Substitutions in a minibinder against a chorismate mutase domain

The target is a chorismate mutase domain-containing protein from Bacilli.

Target sequence: MLEEQYQKIDGIDQQLAALFEQRMAVVDEIAQIKFDNQIGLTNIQREKAVMDQRLAAVEEPKFEPYIVDLYQTMILIAKQYQVKKMKALKEQAEA

Starting binder sequence: GETPEEKDERKFQEALMSSDLHYREAMRQFKEAPSKKKSAEIMKKFSKIEAHHDKQVQEYLDN

A model of the two together, with the target as the first chain:
Amino acid sequence: MLEEQYQKIDGIDQQLAALFEQRMAVVDEIAQIKFDNQIGLTNIQREKAVMDQRLAAVEEPKFEPYIVDLYQTMILIAKQYQVKKMKALKEQAEA
Amino acid sequence: GETPEEKDERKFQEALMSSDLHYREAMRQFKEAPSKKKSAEIMKKFSKIEAHHDKQVQEYLDN
């Protein structure tokens, strides 16, 4: 049965969720700075640099394709959050 | 029917998904690039595509 393996994943997921919230708190700060300074949402040079750094840190090669997928998804999520925050800030400034 | 707000949200989600597809393709091409010259060509190509997507995002913010 898989009970023990699921319990291990559940414990790991608590740490992942906490770290993801910390990451999103920084994304929130970035969105505020971009809004305040009229900085565009996208920067492919920065996004490539982030991916290169994460790939260089991979210790287990068989997980590399899945780490790529994870960070591509996290970048997408961060972009969505940033635009939603910027729109809310713009509406507040125009109210 | 679709409200104006729902239409704006749909257009934004479509632009975001298109940006994501181009980003994933860009990262794949960077990984396969045989030289710094080719990487620079890829960067120039996808910087134009990203600029287009930034314009779409700005239109969403302005509406």
């Amino acid at each position: 049965m898989l009970e023990e393996q699921y319990q291990k994943i559940d414990g790991i997921d608590q740490q992942l969720a906490a770290l993801f919230e910390q990451r999103m708190a920084v994304v929130d700060e970035i969105a505020q700075i971009k809004f305040d300074n009229q900085i565009g949402l996208t920067n492919i040079q920065r996004e490539k640099a982030v991916m290169d750094q994460r790939l260089a840190a991979v210790e287990e090669p068989k997980f590399e394709p899945y780490i790529v997928d994870l960070y591509q998804t996290m970048i997408l999520i961060a972009k969505q959050y940033q635009v939603k925050k910027m729109k809310a800030l713009k509406e507040q400034a125009e109210a | 029917g679709e409200t104006p707000e729902e239409k704006d949200e749909r257009k934004f989600q479509e632009a975001l998904m298109s940006s994501d597809l181009h980003y994933r393709e860009a990262m794949r091409q960077f990984k396969e690039a045989p030289s710094k010259k080719k990487s620079a060509e890829i960067m120039k190509k996808f910087s134009k595509i990203e600029a287009h997507h930034d314009k779409q995002v700005q239109e969403y913010l302005d509406n």

All structures and binding effects described here are computed predictions, not experimental measurements.

1. The first mutant combines D20Y and Y23S in helix 1 of the binder. The starting design has no reliable placement on the target, so neither old residue can be assigned contacts. The pair is predicted to be neutral. Moving the tyrosine about one turn along the helix leaves the placement uncertain, and the starting design remains the current lead.

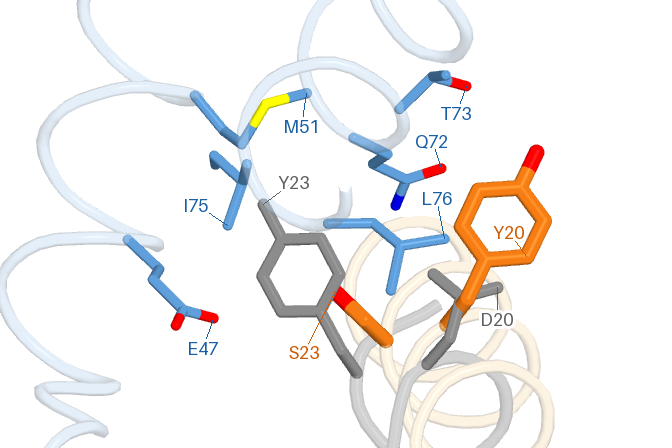
D20Y and Y23S, with old side chains in gray, new ones in orange, and target residues E47, M51, Q72, T73, I75 and L76 in blue. Here and below, any dashes link polar atoms that lie close in one sampled model; the text goes by what most predictions agree on, which may be fewer bonds.

2. F12G removes an aromatic side chain from helix 1, again with no defined partners. Predicted binding is essentially unchanged, and F12 stays. With neither complex well defined, this says little about what the ring could contribute.

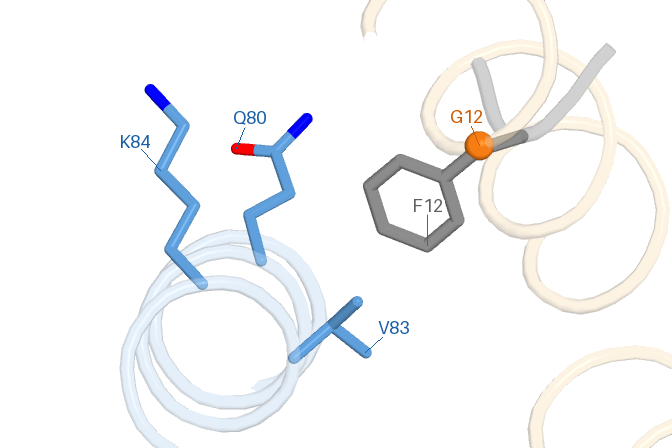
F12G with target residues Q80, V83 and K84.

3. F30W enlarges another aromatic residue, farther along helix 1. The substitution is predicted to diminish binding and is dropped. The indole may be harder to accommodate, but there is no dependable geometry to show it.

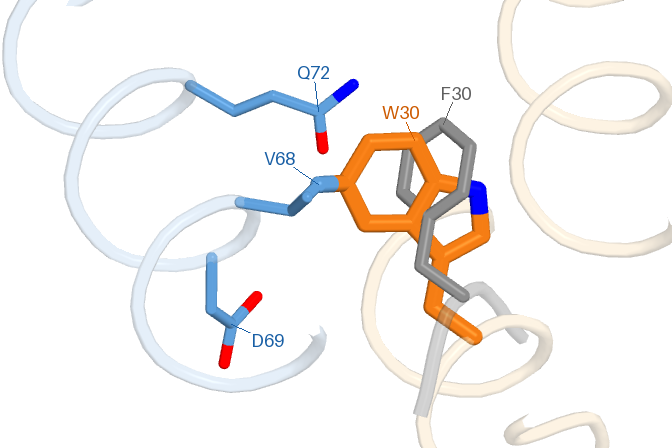
F30W with target residues V68, D69 and Q72, the old binder superimposed on the new pose.

4. Q13S shortens a polar side chain in helix 1, while L61Q puts an amide in place of a hydrophobic group near the end of helix 2. Together they are predicted to be deleterious, and neither is kept. The docking remains ambiguous, and their effects cannot be separated.

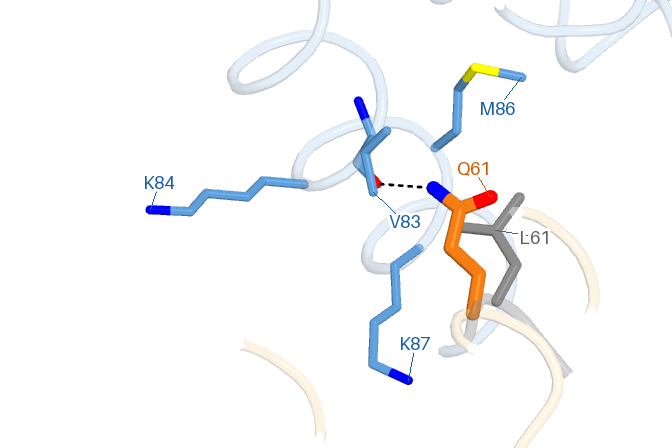
L61Q with target residues V83, K84, M86 and K87.

5. Y60M exchanges a helix 2 tyrosine for a flexible, nonpolar side chain. Predicted binding hardly moves, and the binder still has no settled position. Y60 is retained.

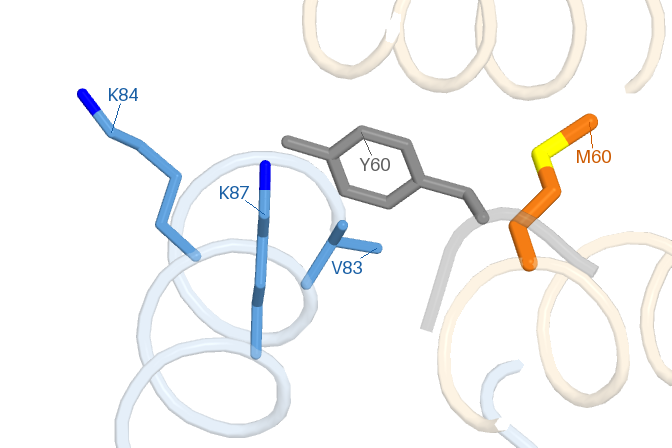
Y60M with target residues V83, K84 and K87.

6. E50T removes a negative charge from the middle of helix 2. This is predicted to be neutral, with no trustworthy contacts to interpret, so the current lead stands.

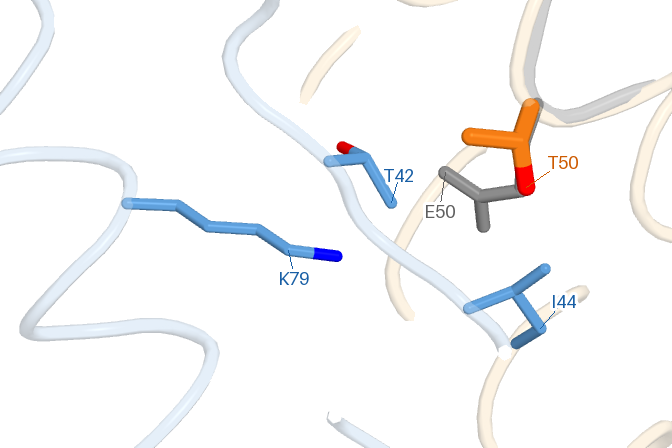
E50T with target residues T42, I44 and K79.

7. D20L replaces a helix 1 aspartate with a hydrophobic residue of similar shape. Predicted binding is weaker, and D20 stays. The position may prefer a small polar group, although the complex is too uncertain to say why.

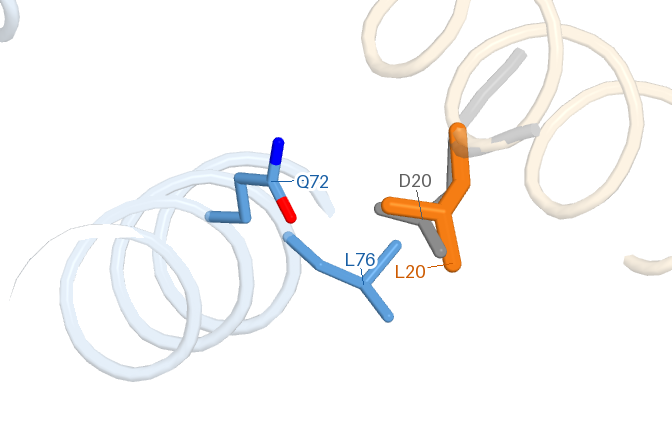
D20L with target residues Q72 and L76.

8. S47F puts a large ring in place of a small hydroxyl side chain on helix 2. It is predicted to be deleterious and is set aside. The mutant has no convincing orientation on the target, so contacts offer no explanation.

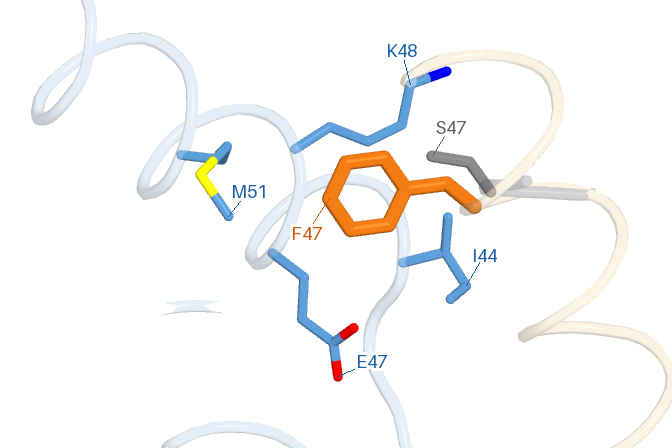
S47F with target residues I44, E47, K48 and M51, the old binder superimposed on the new pose.

9. L61I moves the branch point of a helix 2 side chain whose partners are so far undefined. The substitution is predicted to boost binding, and this mutant becomes the current lead. The binder now adopts a well-defined pose, with I61 against target V83, M86 and K90. Since leucine and isoleucine are similarly hydrophobic, shape is the likely difference: the β-branched residue may fit better against valine, methionine and the aliphatic stem of lysine.

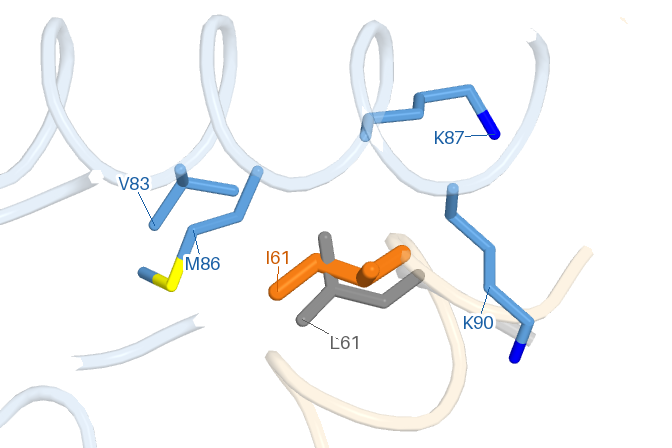
L61I with target residues V83, M86, K87 and K90.

10. Y23N, made on the I61 background, replaces a ring that rests against target E47, Q72 and I75. Predicted binding is stronger, and N23 is carried forward. The asparagine gives up the ring's packing and hydrogen-bonds to target E47, while binder M27 also comes to lie against that glutamate. A compact hydrogen-bond donor probably suits this acidic spot, and may let the next turn of the helix approach more closely.

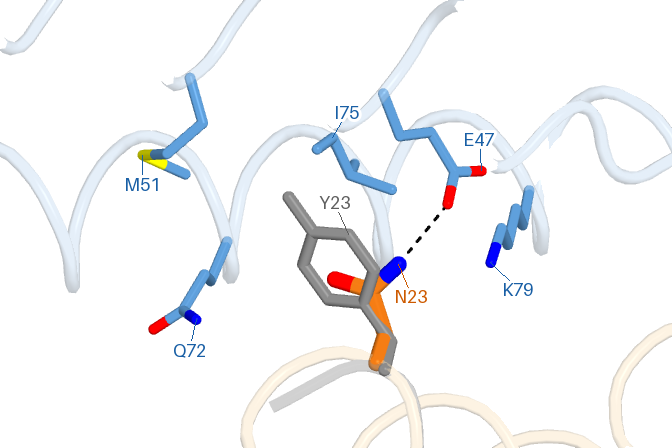
Y23N with target residues E47, M51, Q72, I75 and K79.

11. L16T introduces a shorter, polar residue where leucine contacts target L76 and Q80. It is predicted to diminish binding, so L16 stays. The threonine hydrogen-bonds to Q80 and touches Q80 and V83, but no longer reaches L76. Binder M17 picks up that contact, and binder E50 meets target N43. Meanwhile, binder Q13, R24 and Y60 lose their hydrogen bonds to target Q80, T73 and K84, respectively. Such scattered changes suggest that the leucine helps seat the whole binder.

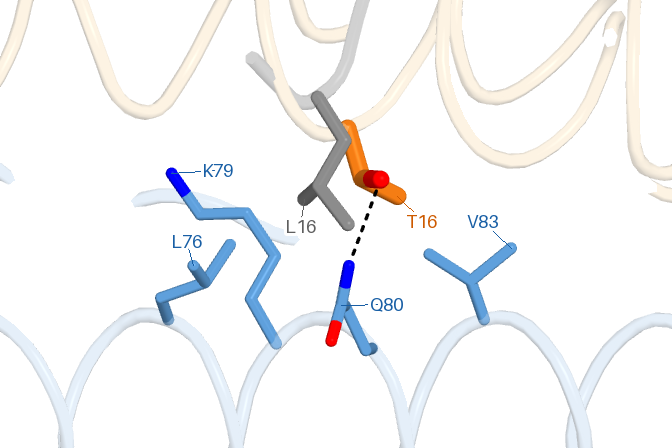
L16T with target residues L76, K79, Q80 and V83.

12. D54Y alters a helix 2 aspartate that sits against a target loop, hydrogen-bonding to the backbone and side chain of T42. Predicted binding is weaker, and the mutant is dropped. The tyrosine lies against target G40 without those bonds, and binder V57 loses touch with target L41, although binder M17 gains target L76. A short carboxylate is a good acceptor for backbone amides and a threonine hydroxyl, and ring packing apparently cannot replace it.

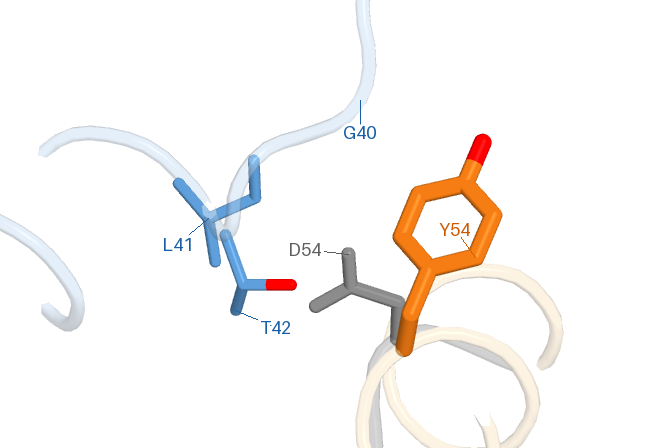
D54Y with target residues G40, L41 and T42.

13. V57F enlarges the helix 2 residue lying between target L41 and V83. The substitution is predicted to be beneficial and joins the current lead. Phenylalanine keeps those partners and extends to target K79, which binder L16 now contacts as well. The ring probably fills space that valine left open, enough to outweigh the loss of the hydrogen bond from binder Q13 to target Q80.

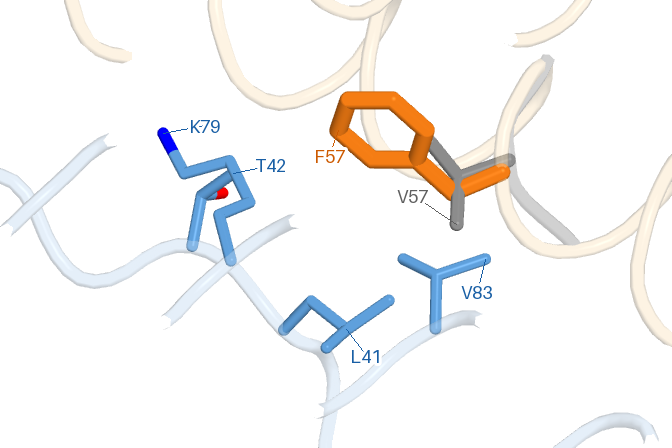
V57F with target residues L41, T42, K79 and V83.

14. K31Q removes the charge from a lysine near the end of helix 1 that forms a salt bridge with target E64. The change is predicted to be neutral and is not kept. Glutamine rests on target L55 instead, and binder D54 gains contact with target L41. Either the new packing offsets the lost salt bridge, or that bridge contributes little.

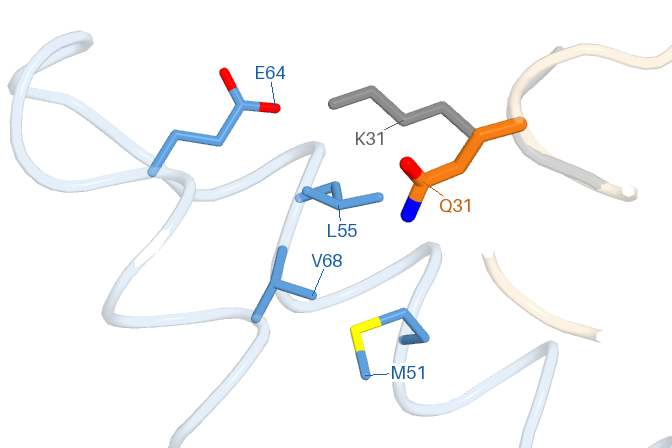
K31Q with target residues M51, L55, E64 and V68.

15. N23A and Y60W are made together. In the current lead, N23 hydrogen-bonds to target E47, while Y60 lies against target V83 and K87, with a hydrogen bond to K84 and a backbone hydrogen bond to K87. The pair is predicted to diminish binding and is discarded. Alanine only grazes E47, and tryptophan preserves the V83 and K87 interactions but trades the K84 hydrogen bond for packing. Binder F30 and F46 also come away from target I44, though binder E50 gains a backbone hydrogen bond to target T42 and binder D54 meets target G40. The lost polar contacts are a plausible cause, but neither substitution can be singled out.

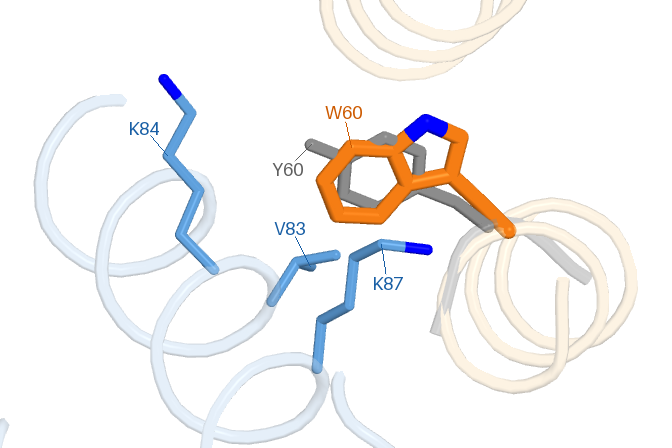
Y60W with target residues V83, K84 and K87.

16. D20Y is now made alone, in a background where the aspartate touches target L76. It is predicted to be deleterious, and D20 remains. The tyrosine contacts target Q72 as well as L76, but binder R24 loses its hydrogen bond to target T73. Farther away, binder K31 parts from target E64, and binder E50 exchanges its salt bridge with target K79 for hydrogen bonds to target T42 and N43. Extra bulk here may shift the binder. That would fit D20L too, while the neutral result in mutant 1 came with Y23S and an uncertain pose.

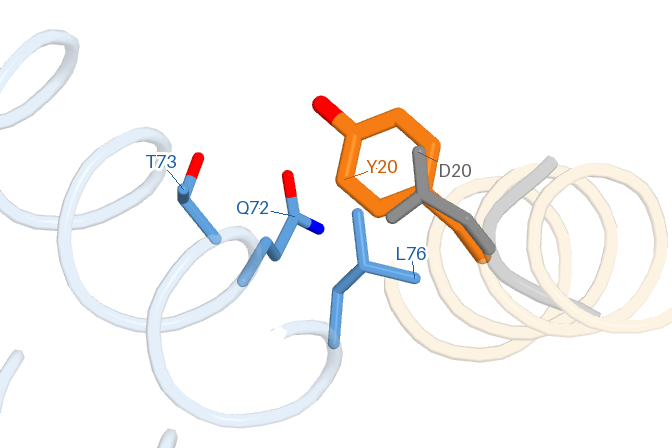
D20Y with target residues Q72, T73 and L76.

17. F57Q places an amide where the ring contacts target L41, K79 and V83. Predicted binding is much weaker, so F57 is retained. Glutamine still reaches L41 and V83, as valine did, but not K79. The size of the loss probably reflects chemistry as well as reach: a polar group must shed water to sit between hydrophobic neighbors, and it gains no hydrogen bond to the target in return.

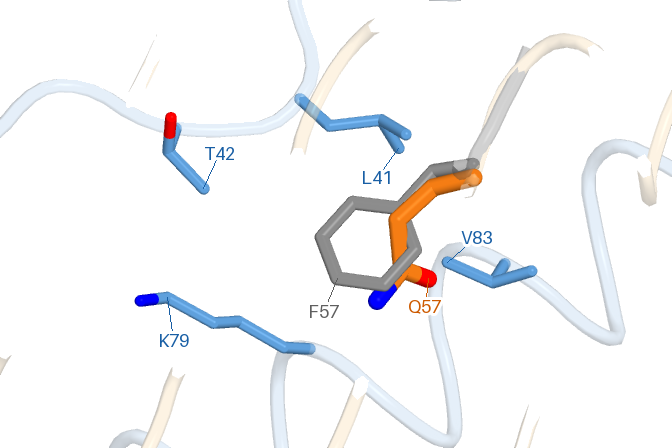
F57Q with target residues L41, T42, K79 and V83.

18. K31R and E50G change a charged residue on each helix. K31 pairs with target E64, while E50 lies against target T42 and forms a salt bridge with target K79. The combination is predicted to boost binding and becomes the current lead. Those salt bridges disappear: arginine settles against target L55, and glycine makes only glancing contact with T42. Binder D54 now packs against target L41 and hydrogen-bonds to its backbone. Removing the glutamate may let helix 2 sit closer to this loop. K31Q reached L55 without predicted benefit, which hints at a role for E50G, but neither substitution is tested alone.

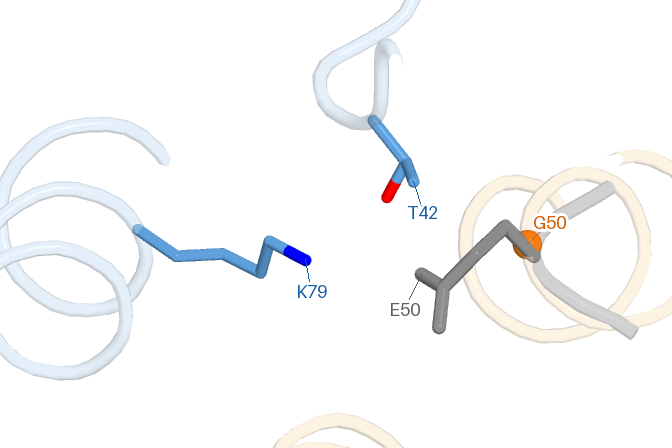
E50G with target residues T42 and K79.

The best design overall is mutant 18, which carries Y23N, K31R, E50G, V57F and L61I. Its predicted binding is far stronger than that of the starting design, and its interface is modelled with confidence.

Final binder sequence: GETPEEKDERKFQEALMSSDLHNREAMRQFREAPSKKKSAEIMKKFSKIGAHHDKQFQEYIDN

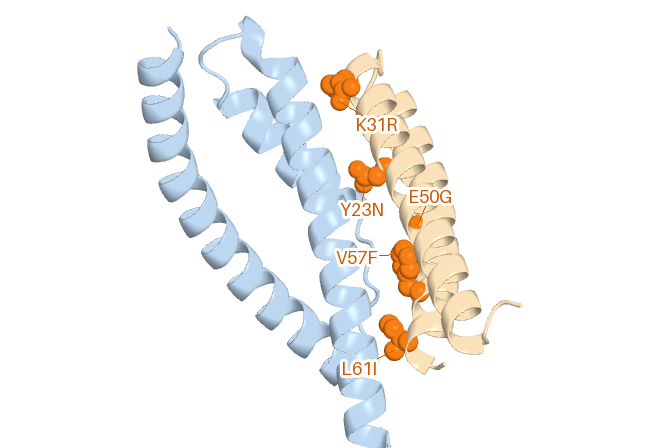
The whole final complex, with the target in pale blue, the binder in pale orange and side chains that differ from the start as orange spheres.

Against this target, the predictions favor well-fitted hydrophobic side chains along the target helix from L76 to K90 and at neighboring L41. The clearest preferences on the binder are phenylalanine at 57, between target L41, K79 and V83; isoleucine at 61, against target V83, M86, K87 and K90; and leucine at 16, against target L76, K79 and Q80. Binder F12 and Y60 extend this patch, although their individual contributions are not established.

Around that patch, the predictions favor short polar residues with specific partners: aspartate at 54 for the target's L41–T42 loop, and asparagine at 23 for target E47. Glycine at 50 and arginine at 31 are favored as a pair. The modelled interface also has binder M27, F30 and M43 covering the target's I44–K48 stretch, and binder R24 engaging target D69, Q72 and T73. Binder E9 and D62 form untested salt bridges with target K84 and K90, whereas those from binder positions 31 and 50 appear dispensable.

The predictions argue most strongly against a polar residue such as glutamine at binder position 57. They also disfavor threonine at 16, tyrosine at 54 and larger, more hydrophobic residues at 20. Added aromatic bulk at 30 or 47 looks unfavorable too, though that evidence comes only from designs with an uncertain pose.